# Tuning an antibody Fv against a VapC toxin

The target is a VapC family toxin from Roseobacteraceae, part of a type II toxin-antitoxin system; the sequence shown may be just one domain.

Target sequence: MTHLIDTVEIFRIVGGVEDGDPLLEAIKEVSQNGKLFISVVSHGEILSQIERVPDEALRKTASQNYKQLIASIGSTRLVSFDSPVAAKWATLTSQFSAEDYPDASSEAIMVAATAEYFGYTLICQEEGWHKFLKDTKFLYV

The site combines a largely hydrophobic helical surface (target V8, F11, V14, I50, L58 and A62) with loops carrying several acids (target E18, D21, D103 and E127). The binder is an antibody Fv, numbered sequentially along each chain.

Starting design: VH: QVQLQESGPGLVKPSETLSLTCAVSGYSISGFKQVGWIRQPPGKGLEWIGSIFNTGSKFYNPSLKSRVTISVDTSKNQFSLKLSSVTAADTAVYYCAGRKRLSQLFDNWGQGTLVTVSS VL: QSVLTQPPSVSAAPGQKVTISCSGSSSKNGDYDVSWYQQLPGTAPKRLIYDNNNRPSGIPDRFSGSKSGTSATLGITGLQTGDEADYYCGTLFFYVITVFGGGTKLEIK

The predicted pose of the binder on its target:
């Protein structure tokens, strides 16, 4: 079973989620029983957010947490966002309005489109806009 | 209407534990994406203490992390703050707050409660 | 020290316009979304602006926000004596870490 971890869950890890958190346990279980991937869209967003933090101590801690996650997954588990995935994203994006679903950002939909295109199960928190993702598989954490 | 209200002792002795509760009314605490605590020393600015997601994940200001515990009691629609080993520097108005959206900062605040640390 | 820098105070006359700045760093890494809060004397902060330039329902349009590069600005027009307050910018890193500016005292003279 192949999973894709959503950007928000990566941010929880980067922000310093505590040992024993159910998110960390779910990621450990998934990684032991199959492949776990990270989208390059998430990767870019995480690195961009880390660079935007002016506080040096906070930036270093976040960077360390992310490096540990990447090391545990392996750098070959970064999934590209190419032409076929972009076509899927375009279809999904037409269903959402930022006014009605502010958490369904372009980047969030890009990650969901990646999961749907490759048939990966998306590890995420449940959101109201997920009802429009009929062909996407979810593991809610 | 959503309302948050802090409660707890207004005076705490040095080296003891500051303990506050936030009661939420008019809204389920599990409807917030995050709830948390902010403090403001007299005449100074706002300092985020820590937060807890509705999924149970906890995050603390690194400068306070070793002394802070935040917890939620969904059955009472309440959440709490404990800050151990307090000193006079911990004298502040303490606010509880919540946010309903992943991408937006706190949109619901309590009225605040002054906690003085004094012998 | 504050991650977000604001001037300690600004002043203006009733009816005038004022701007309050908020900047993270002069480095290349200062692009972030900003919220603005008003704290009237003795009260809790109230959110005036979110996502740089959006007003919550009930906030008059004489309050405005903008952001250019590493600097965010709160604008207040038609100043009233009731606008005398402390104003804070704030941001959310990683959807989890809350950071506030040092605050700006607005005096109406």
């Amino acid at each position: 079973m192949t999973h894709l971890i959503d950007t928000v869950e990566i941010f929880r890890i980067v922000g310093g989620v505590e040992d024993g958190d159910p998110l960390l346990e779910a990621i450990k279980e998934v990684s032991q029983n199959g492949k776990l991937f990270i989208s390059v869209v998430s990767h870019g967003e995480i690195l961009s957010q880390i660079e935007r933090v002016p506080d040096e101590a906070l930036r270093k801690t976040a960077s360390q947490n992310y490096k540990q996650l990447i090391a545990s997954i392996g750098s070959t588990r970064l999934v590209s966002f190419d032409s076929p995935v972009a076509a899927k994203w375009a279809t999904l994006t037409s269903q959402f309005s930022a006014e009605d679903y502010p958490d369904a950002s372009s980047e969030a939909i890009m990650v969901a489109a990646t999961a749907e295109y490759f048939g990966y199960t998306l590890i995420c928190q449940e959101e109201g806009w997920h009802k429009f993702l009929k062909d996407t598989k979810f593991l809610y954490v | 209407q959503v309302q948050l209200q802090e409660s707890g002792p207004g005076l705490v002795k040095p080296s003891e534990t500051l303990s506050l509760t936030c009661a939420v009314s008019g809204y389920s605490i599990s409807g917030f994406k995050q709830v948390g605590w902010i403090r403001q020393p007299p005449g100074k600015g706002l300092e985020w203490i820590g937060s807890i997601f509705n999924t149970g994940s906890k995050f603390y200001n690194p400068s306070l992390k070793s002394r802070v515990t935040i917890s939620v009691d969904t059955s009472k629609n309440q959440f709490s703050l404990k800050l151990s080993s307090v000193t006079a520097a911990d004298t502040a108005v303490y606010y509880c707050a919540g946010r309903k959206r992943l991408s937006q900062l706190f949109d619901n605040w309590g009225q605040g409660t002054l906690v003085t640390v004094s012998s | 020290q504050s991650v977000l820098t604001q001037p300690p105070s600004v002043s203006a006359a009733p009816g005038q316009k004022v701007t309050i700045s908020c900047s993270g760093s002069s480095s290349k890494n200062g692009d972030y979304d900003v919220s603005w809060y008003q704290q009237l004397p003795g009260t809790a902060p109230k959110r005036l602006i979110y996502d740089n330039n959006n007003r919550p329902s009930g906030i008059p349009d004489r309050f405005s926000g903008s952001k250019s590069g590493t600097s965010a600005t709160l604008g207040i027009t038609g100043l009233q004596t009731g606008d005398e307050a402390d104003y804070y910018c704030g941001t959310l890193f990683f959807y989890v870490i809350t950071v506030f500016g040092g605050g700006t005292k607005l005096e109406i003279k």

At the outset, light-chain CDR-L3 lies against the helices, heavy-chain CDR-H2 gathers around target R12, and CDR-H1 and CDR-H3 reach target E127 and D103. Each round is compared with the baseline, the best design so far. All structures and binding outcomes here are computed, and none has been measured.

## Round 1: Heavy-chain Y60W

In this binder, Y60W is predicted to leave binding about the same. The CDR-H2 tyrosine rests against target E18, and tryptophan makes a hydrogen bond to it instead. A polar contact with a loop glutamate may do little more than replace bonds to water. Tyrosine stays.

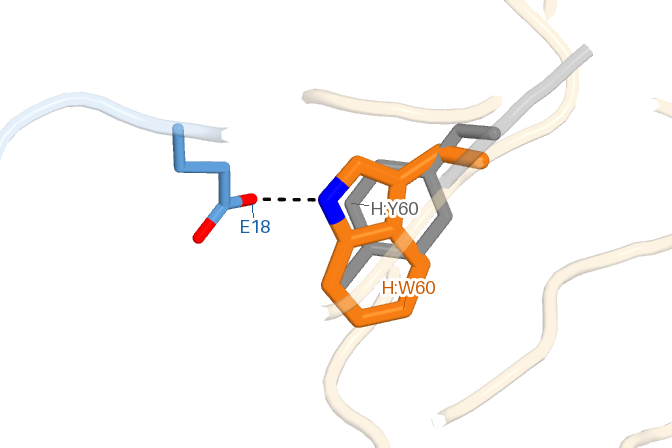
Heavy-chain Y60W beside target E18, with the old side chain gray, the new one orange and target residues blue. Dashes in these pictures mark polar contacts in a single prediction; the text follows the consensus of the predictions, so the two can differ.

## Round 2: Light-chain D31N

If you make D31N, predicted binding stays put. The CDR-L1 aspartate only grazes target R52, whereas asparagine lies against it. Closer contact may offset the lost charge attraction, or neither may matter much. The baseline keeps aspartate.

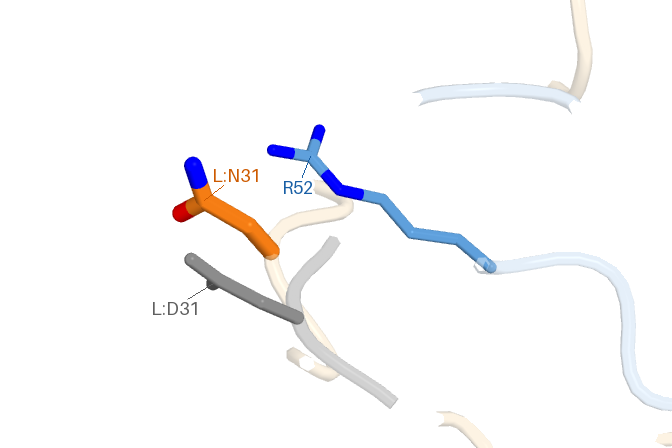
Light-chain D31N with target R52.

## Round 3: Heavy-chain Y60F

The computed verdict on Y60F is essentially unchanged binding. Phenylalanine leans on target E18 just as tyrosine does, so the hydroxyl looks dispensable. All three aromatics serve about equally here, and tyrosine remains.

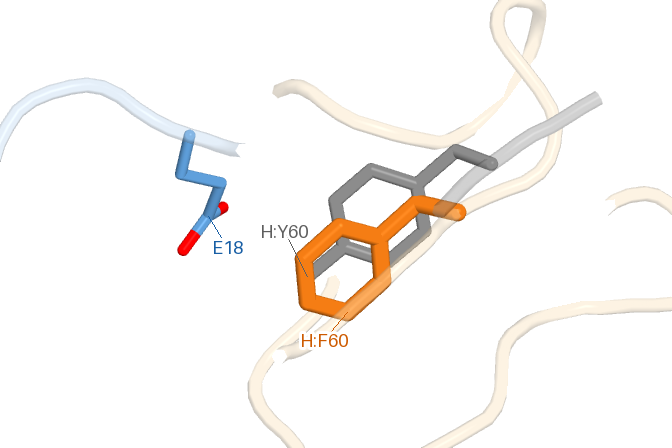
Heavy-chain Y60F with target E18.

## Round 4: Heavy-chain S103G

In this binder, S103G does not noticeably alter predicted binding. The CDR-H3 serine hydrogen-bonds to target D103, which glycine only brushes. That bond apparently contributes little, though removing it gains nothing and the mutation is dropped.

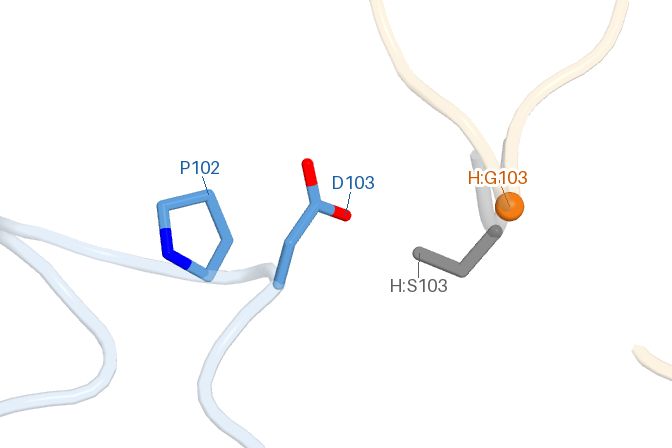
Heavy-chain S103G near target P102 and D103.

## Round 5: Heavy-chain R101K

If you make R101K, modelled binding holds roughly level. The CDR-H3 arginine lies against target P102, while lysine makes only glancing contact with target D103. Elsewhere, heavy-chain T55 leaves target Q125, light-chain V3 leaves target D55, and light-chain F93 leaves target V53. The interface seems to absorb these individual losses. Arginine is retained.

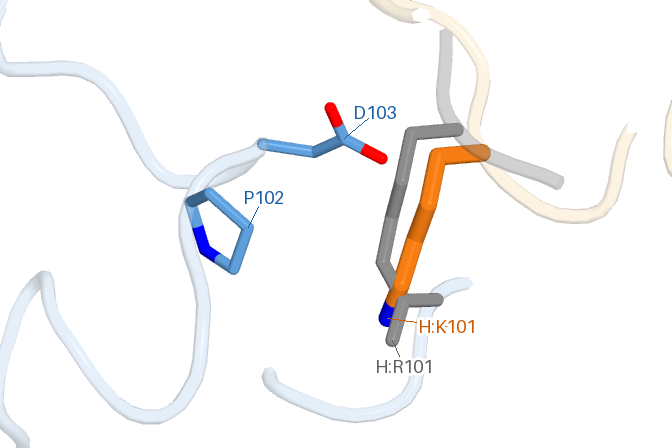
Heavy-chain R101K near target P102 and D103.

## Round 6: Heavy-chain G56D/L102G

The verdict on G56D/L102G is reduced predicted binding. In CDR-H2, position 56 scarcely meets target D21 as either glycine or aspartate. In CDR-H3, leucine sits against target V8 and D103, while glycine holds no steady contact. The heavy chain also loses the K33 salt bridge to target E127, along with F53's packing and T55's hydrogen bond to target R12.

Placing an acid near an acid could hurt, as could removing a hydrophobic support, but this pair cannot separate the two. Neither mutation is kept.

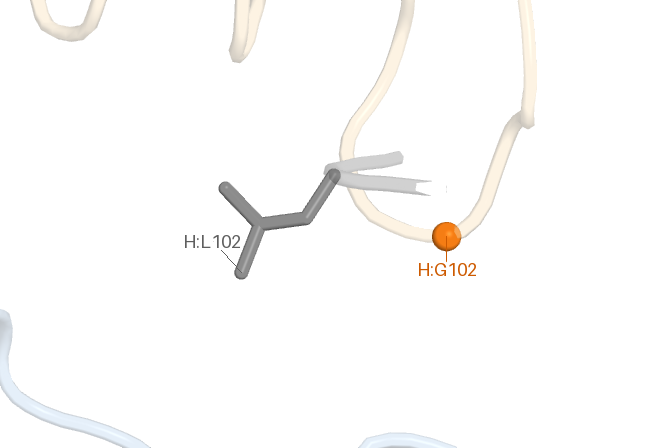
Heavy-chain L102G, with the old binder laid onto the new pose and no target residue near enough to draw.

## Round 7: Heavy-chain K33R

In this binder, K33R boosts predicted binding. The CDR-H1 lysine forms a salt bridge with target E127, and arginine bridges to both E127 and D103. Its longer reach and broad guanidinium group probably suit a spot between two carboxylates. This design becomes the baseline.

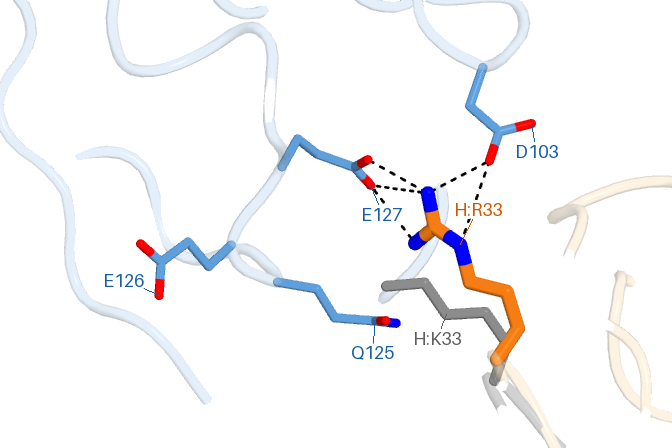
Heavy-chain K33R with target D103, Q125, E126 and E127.

## Round 8: Heavy-chain L102N

If you make L102N, predicted binding goes down. Leucine contacts target V8 and D103, with a backbone hydrogen bond to the latter; asparagine trades all this for a hydrogen bond to target Q125. Heavy-chain R33 picks up the backbone of target E126 but loses its D103 salt bridge, and heavy-chain T55 comes off target Q125.

The new polar bonds seem a poor substitute for a nonpolar side chain against valine, which may also help position R33. Leucine stays.

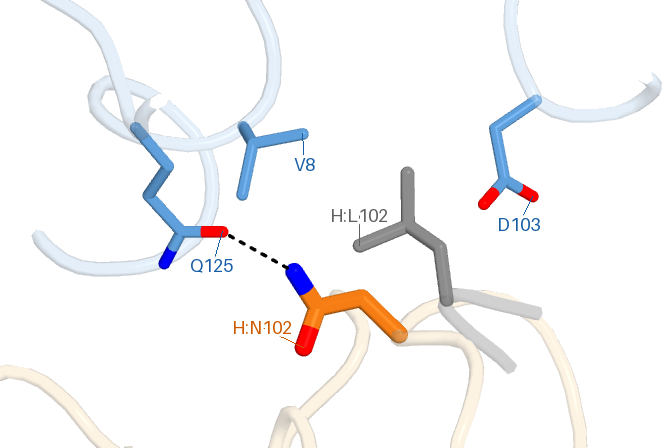
Heavy-chain L102N with target V8, D103 and Q125.

## Round 9: Heavy-chain T55K and light-chain Y32F

The computed verdict on T55K/Y32F is improved binding. In CDR-H2, threonine hydrogen-bonds to target R12 and touches target Q125 and V141, whereas lysine just skims target Q125 and E126. In CDR-L1, tyrosine is at the fringe of target R52 and P54, and phenylalanine settles onto P54.

The contacts do not clearly explain the gain. Positive charge near the acidic loop might help, and so might a ring against proline, but neither mutation is tested alone. Both enter the baseline.

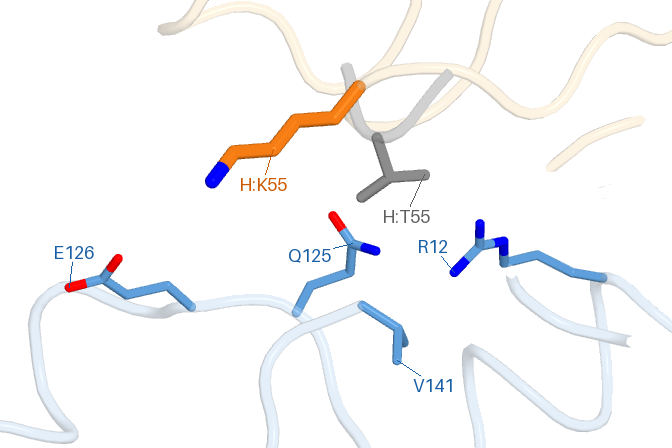
Heavy-chain T55K with target R12, Q125, E126 and V141.

## Round 10: Light-chain F93G

In this binder, F93G sharply reduces predicted binding. The CDR-L3 phenylalanine covers target V53, P54 and L58, and glycine keeps no stable contact. Its neighbours suffer too: light-chain F94 loses a backbone hydrogen bond to target Q49, and light-chain Y95 leaves target V8. New heavy-chain contacts, from R33 and N54 to target Q125 and from K58 to target E18, do not compensate.

The ring probably both buries hydrophobic surface and steadies the loop, which glycine would loosen. The mutation is discarded.

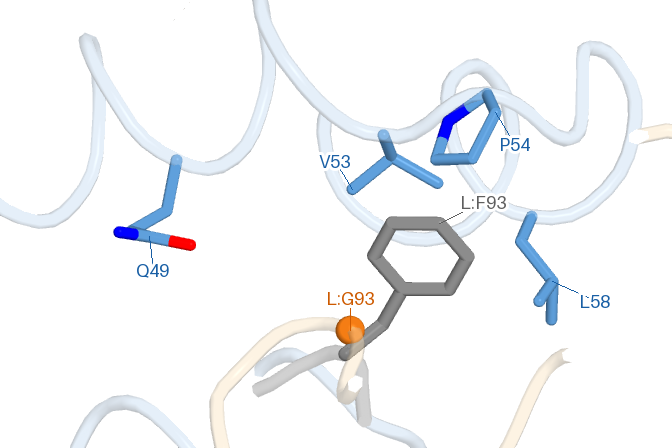
Light-chain F93G with target Q49, V53, P54 and L58.

## Round 11: Light-chain F94I

If you make F94I, modelled binding falls. This CDR-L3 phenylalanine nestles among target F11, V14, Q49, I50, V53, L58 and A62, and its backbone hydrogen-bonds to Q49. Isoleucine reaches only F11 and V14. Light-chain Y95 now touches and hydrogen-bonds to target Q49 but lets go of V8, while heavy-chain F59 loses target G16.

Hydrophobicity alone appears insufficient, since the shorter, branched side chain cannot fill the same space. Phenylalanine remains.

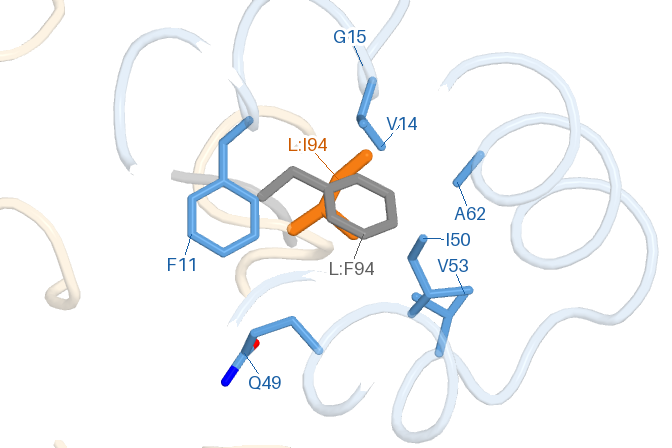
Light-chain F94I with target F11, V14, G15, Q49, I50, V53 and A62.

## Round 12: Heavy-chain G56K

The verdict on G56K is stronger predicted binding. Glycine has no lasting target contact in this baseline. Lysine extends from CDR-H2 to lie against target V141 and hydrogen-bond to its backbone.

V141 ends the sequence shown, so a terminal carboxylate may add to the attraction, although that would disappear if the natural chain continues. A preference for positive charge also fits round 6, where the aspartate's own effect is unresolved. G56K joins the baseline.

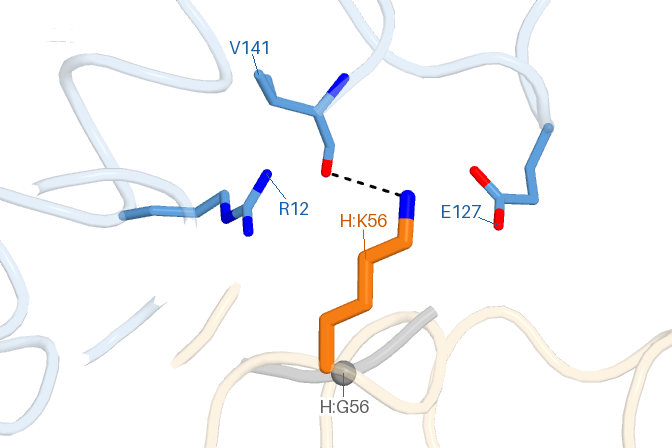
Heavy-chain G56K with target R12, E127 and V141.

## Round 13: Light-chain F32I

In this binder, F32I makes little difference to predicted binding. The CDR-L1 phenylalanine now rests on target R52, and isoleucine contacts target P54 instead. This edge of the site seems content with either nonpolar shape. The baseline keeps phenylalanine.

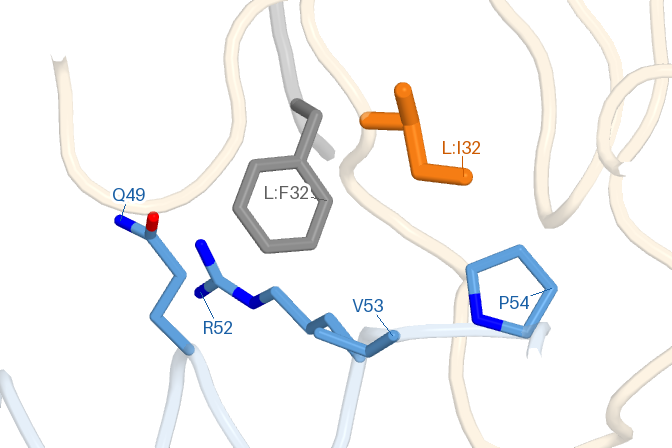
Light-chain F32I with target Q49, R52, V53 and P54.

## Round 14: Light-chain F94W/Y95P

If you make F94W/Y95P, predicted binding drops steeply. Tryptophan preserves much of phenylalanine's footprint and adds target G15, but misses target V53 and L58. Next door, tyrosine lies on target V8 and F11, whereas proline touches F11 and R12.

The larger ring may fit poorly, and proline both removes an aromatic and constrains the CDR-L3 backbone. Either or both could be responsible, and neither is carried forward.

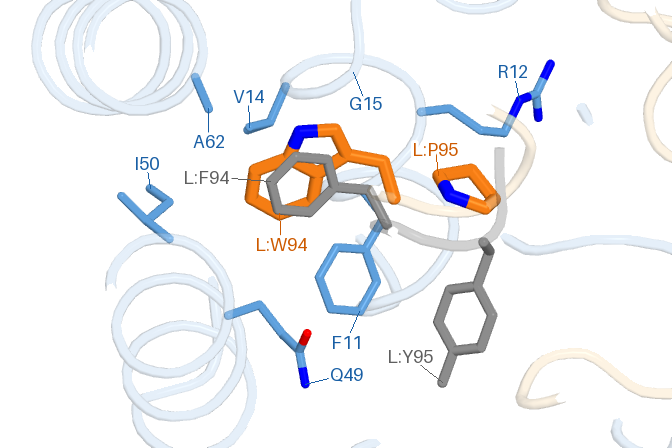
Light-chain F94W/Y95P with target F11, R12, V14, G15, Q49, I50 and A62.

## Round 15: Heavy-chain L102N

The computed verdict on L102N in the current baseline is greatly reduced binding. Leucine again sits against target V8 and D103, while asparagine touches only target P102, without the Q125 hydrogen bond of round 8. A loss in both backgrounds supports the idea that this position needs nonpolar bulk against V8. Leucine is retained.

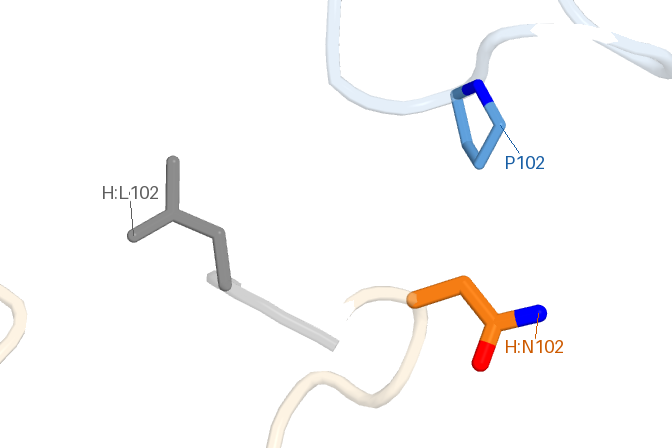
Heavy-chain L102N near target P102, with the old binder laid onto the new pose.

## The resulting design

The best design comes from round 12 and carries heavy-chain K33R/T55K/G56K and light-chain Y32F. It is predicted to bind far better than the starting Fv, and its interface is modelled with confidence.

Final design: VH: QVQLQESGPGLVKPSETLSLTCAVSGYSISGFRQVGWIRQPPGKGLEWIGSIFNKKSKFYNPSLKSRVTISVDTSKNQFSLKLSSVTAADTAVYYCAGRKRLSQLFDNWGQGTLVTVSS VL: QSVLTQPPSVSAAPGQKVTISCSGSSSKNGDFDVSWYQQLPGTAPKRLIYDNNNRPSGIPDRFSGSKSGTSATLGITGLQTGDEADYYCGTLFFYVITVFGGGTKLEIK

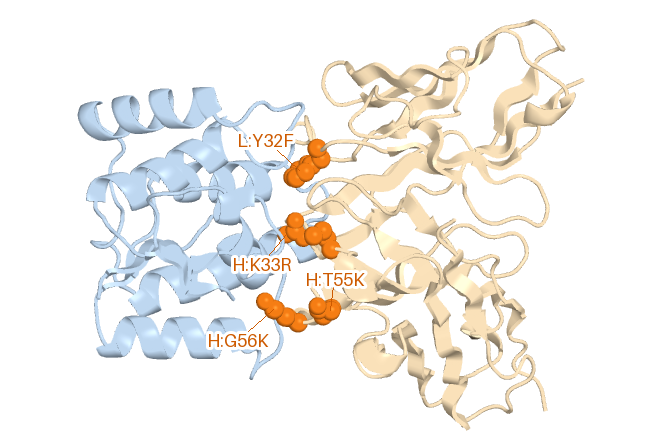
The whole final complex, with the target pale blue, the binder pale orange and side chains that differ from the start as orange spheres.

## What this target wants

The predictions favor an aromatic CDR-L3 against the hydrophobic surface: light-chain F93 over target V53, P54 and L58, and light-chain F94 between the helices. Light-chain Y95 covers target V8 and F11, though it is never mutated alone. Heavy-chain L102 supplies further nonpolar contact with V8. Heavy-chain F53, S57 and F59 surround target R12, but their importance is untested.

Around that core, the predictions favor long, positive side chains. Heavy-chain R33 faces the acids, keeping its salt bridge to target D103 in the final model, and heavy-chain K56 reaches target V141. Heavy-chain K55 and light-chain F32 are supported only as a pair. Heavy-chain 60, 101 and 103 and light-chain 31 and 32 tolerate the substitutions tried singly.

The models argue against shrinking light-chain F93 or F94, replacing heavy-chain L102 with asparagine, and the combinations heavy-chain G56D/L102G and light-chain F94W/Y95P. At this site, a new hydrogen bond is not predicted to make up for lost hydrophobic packing.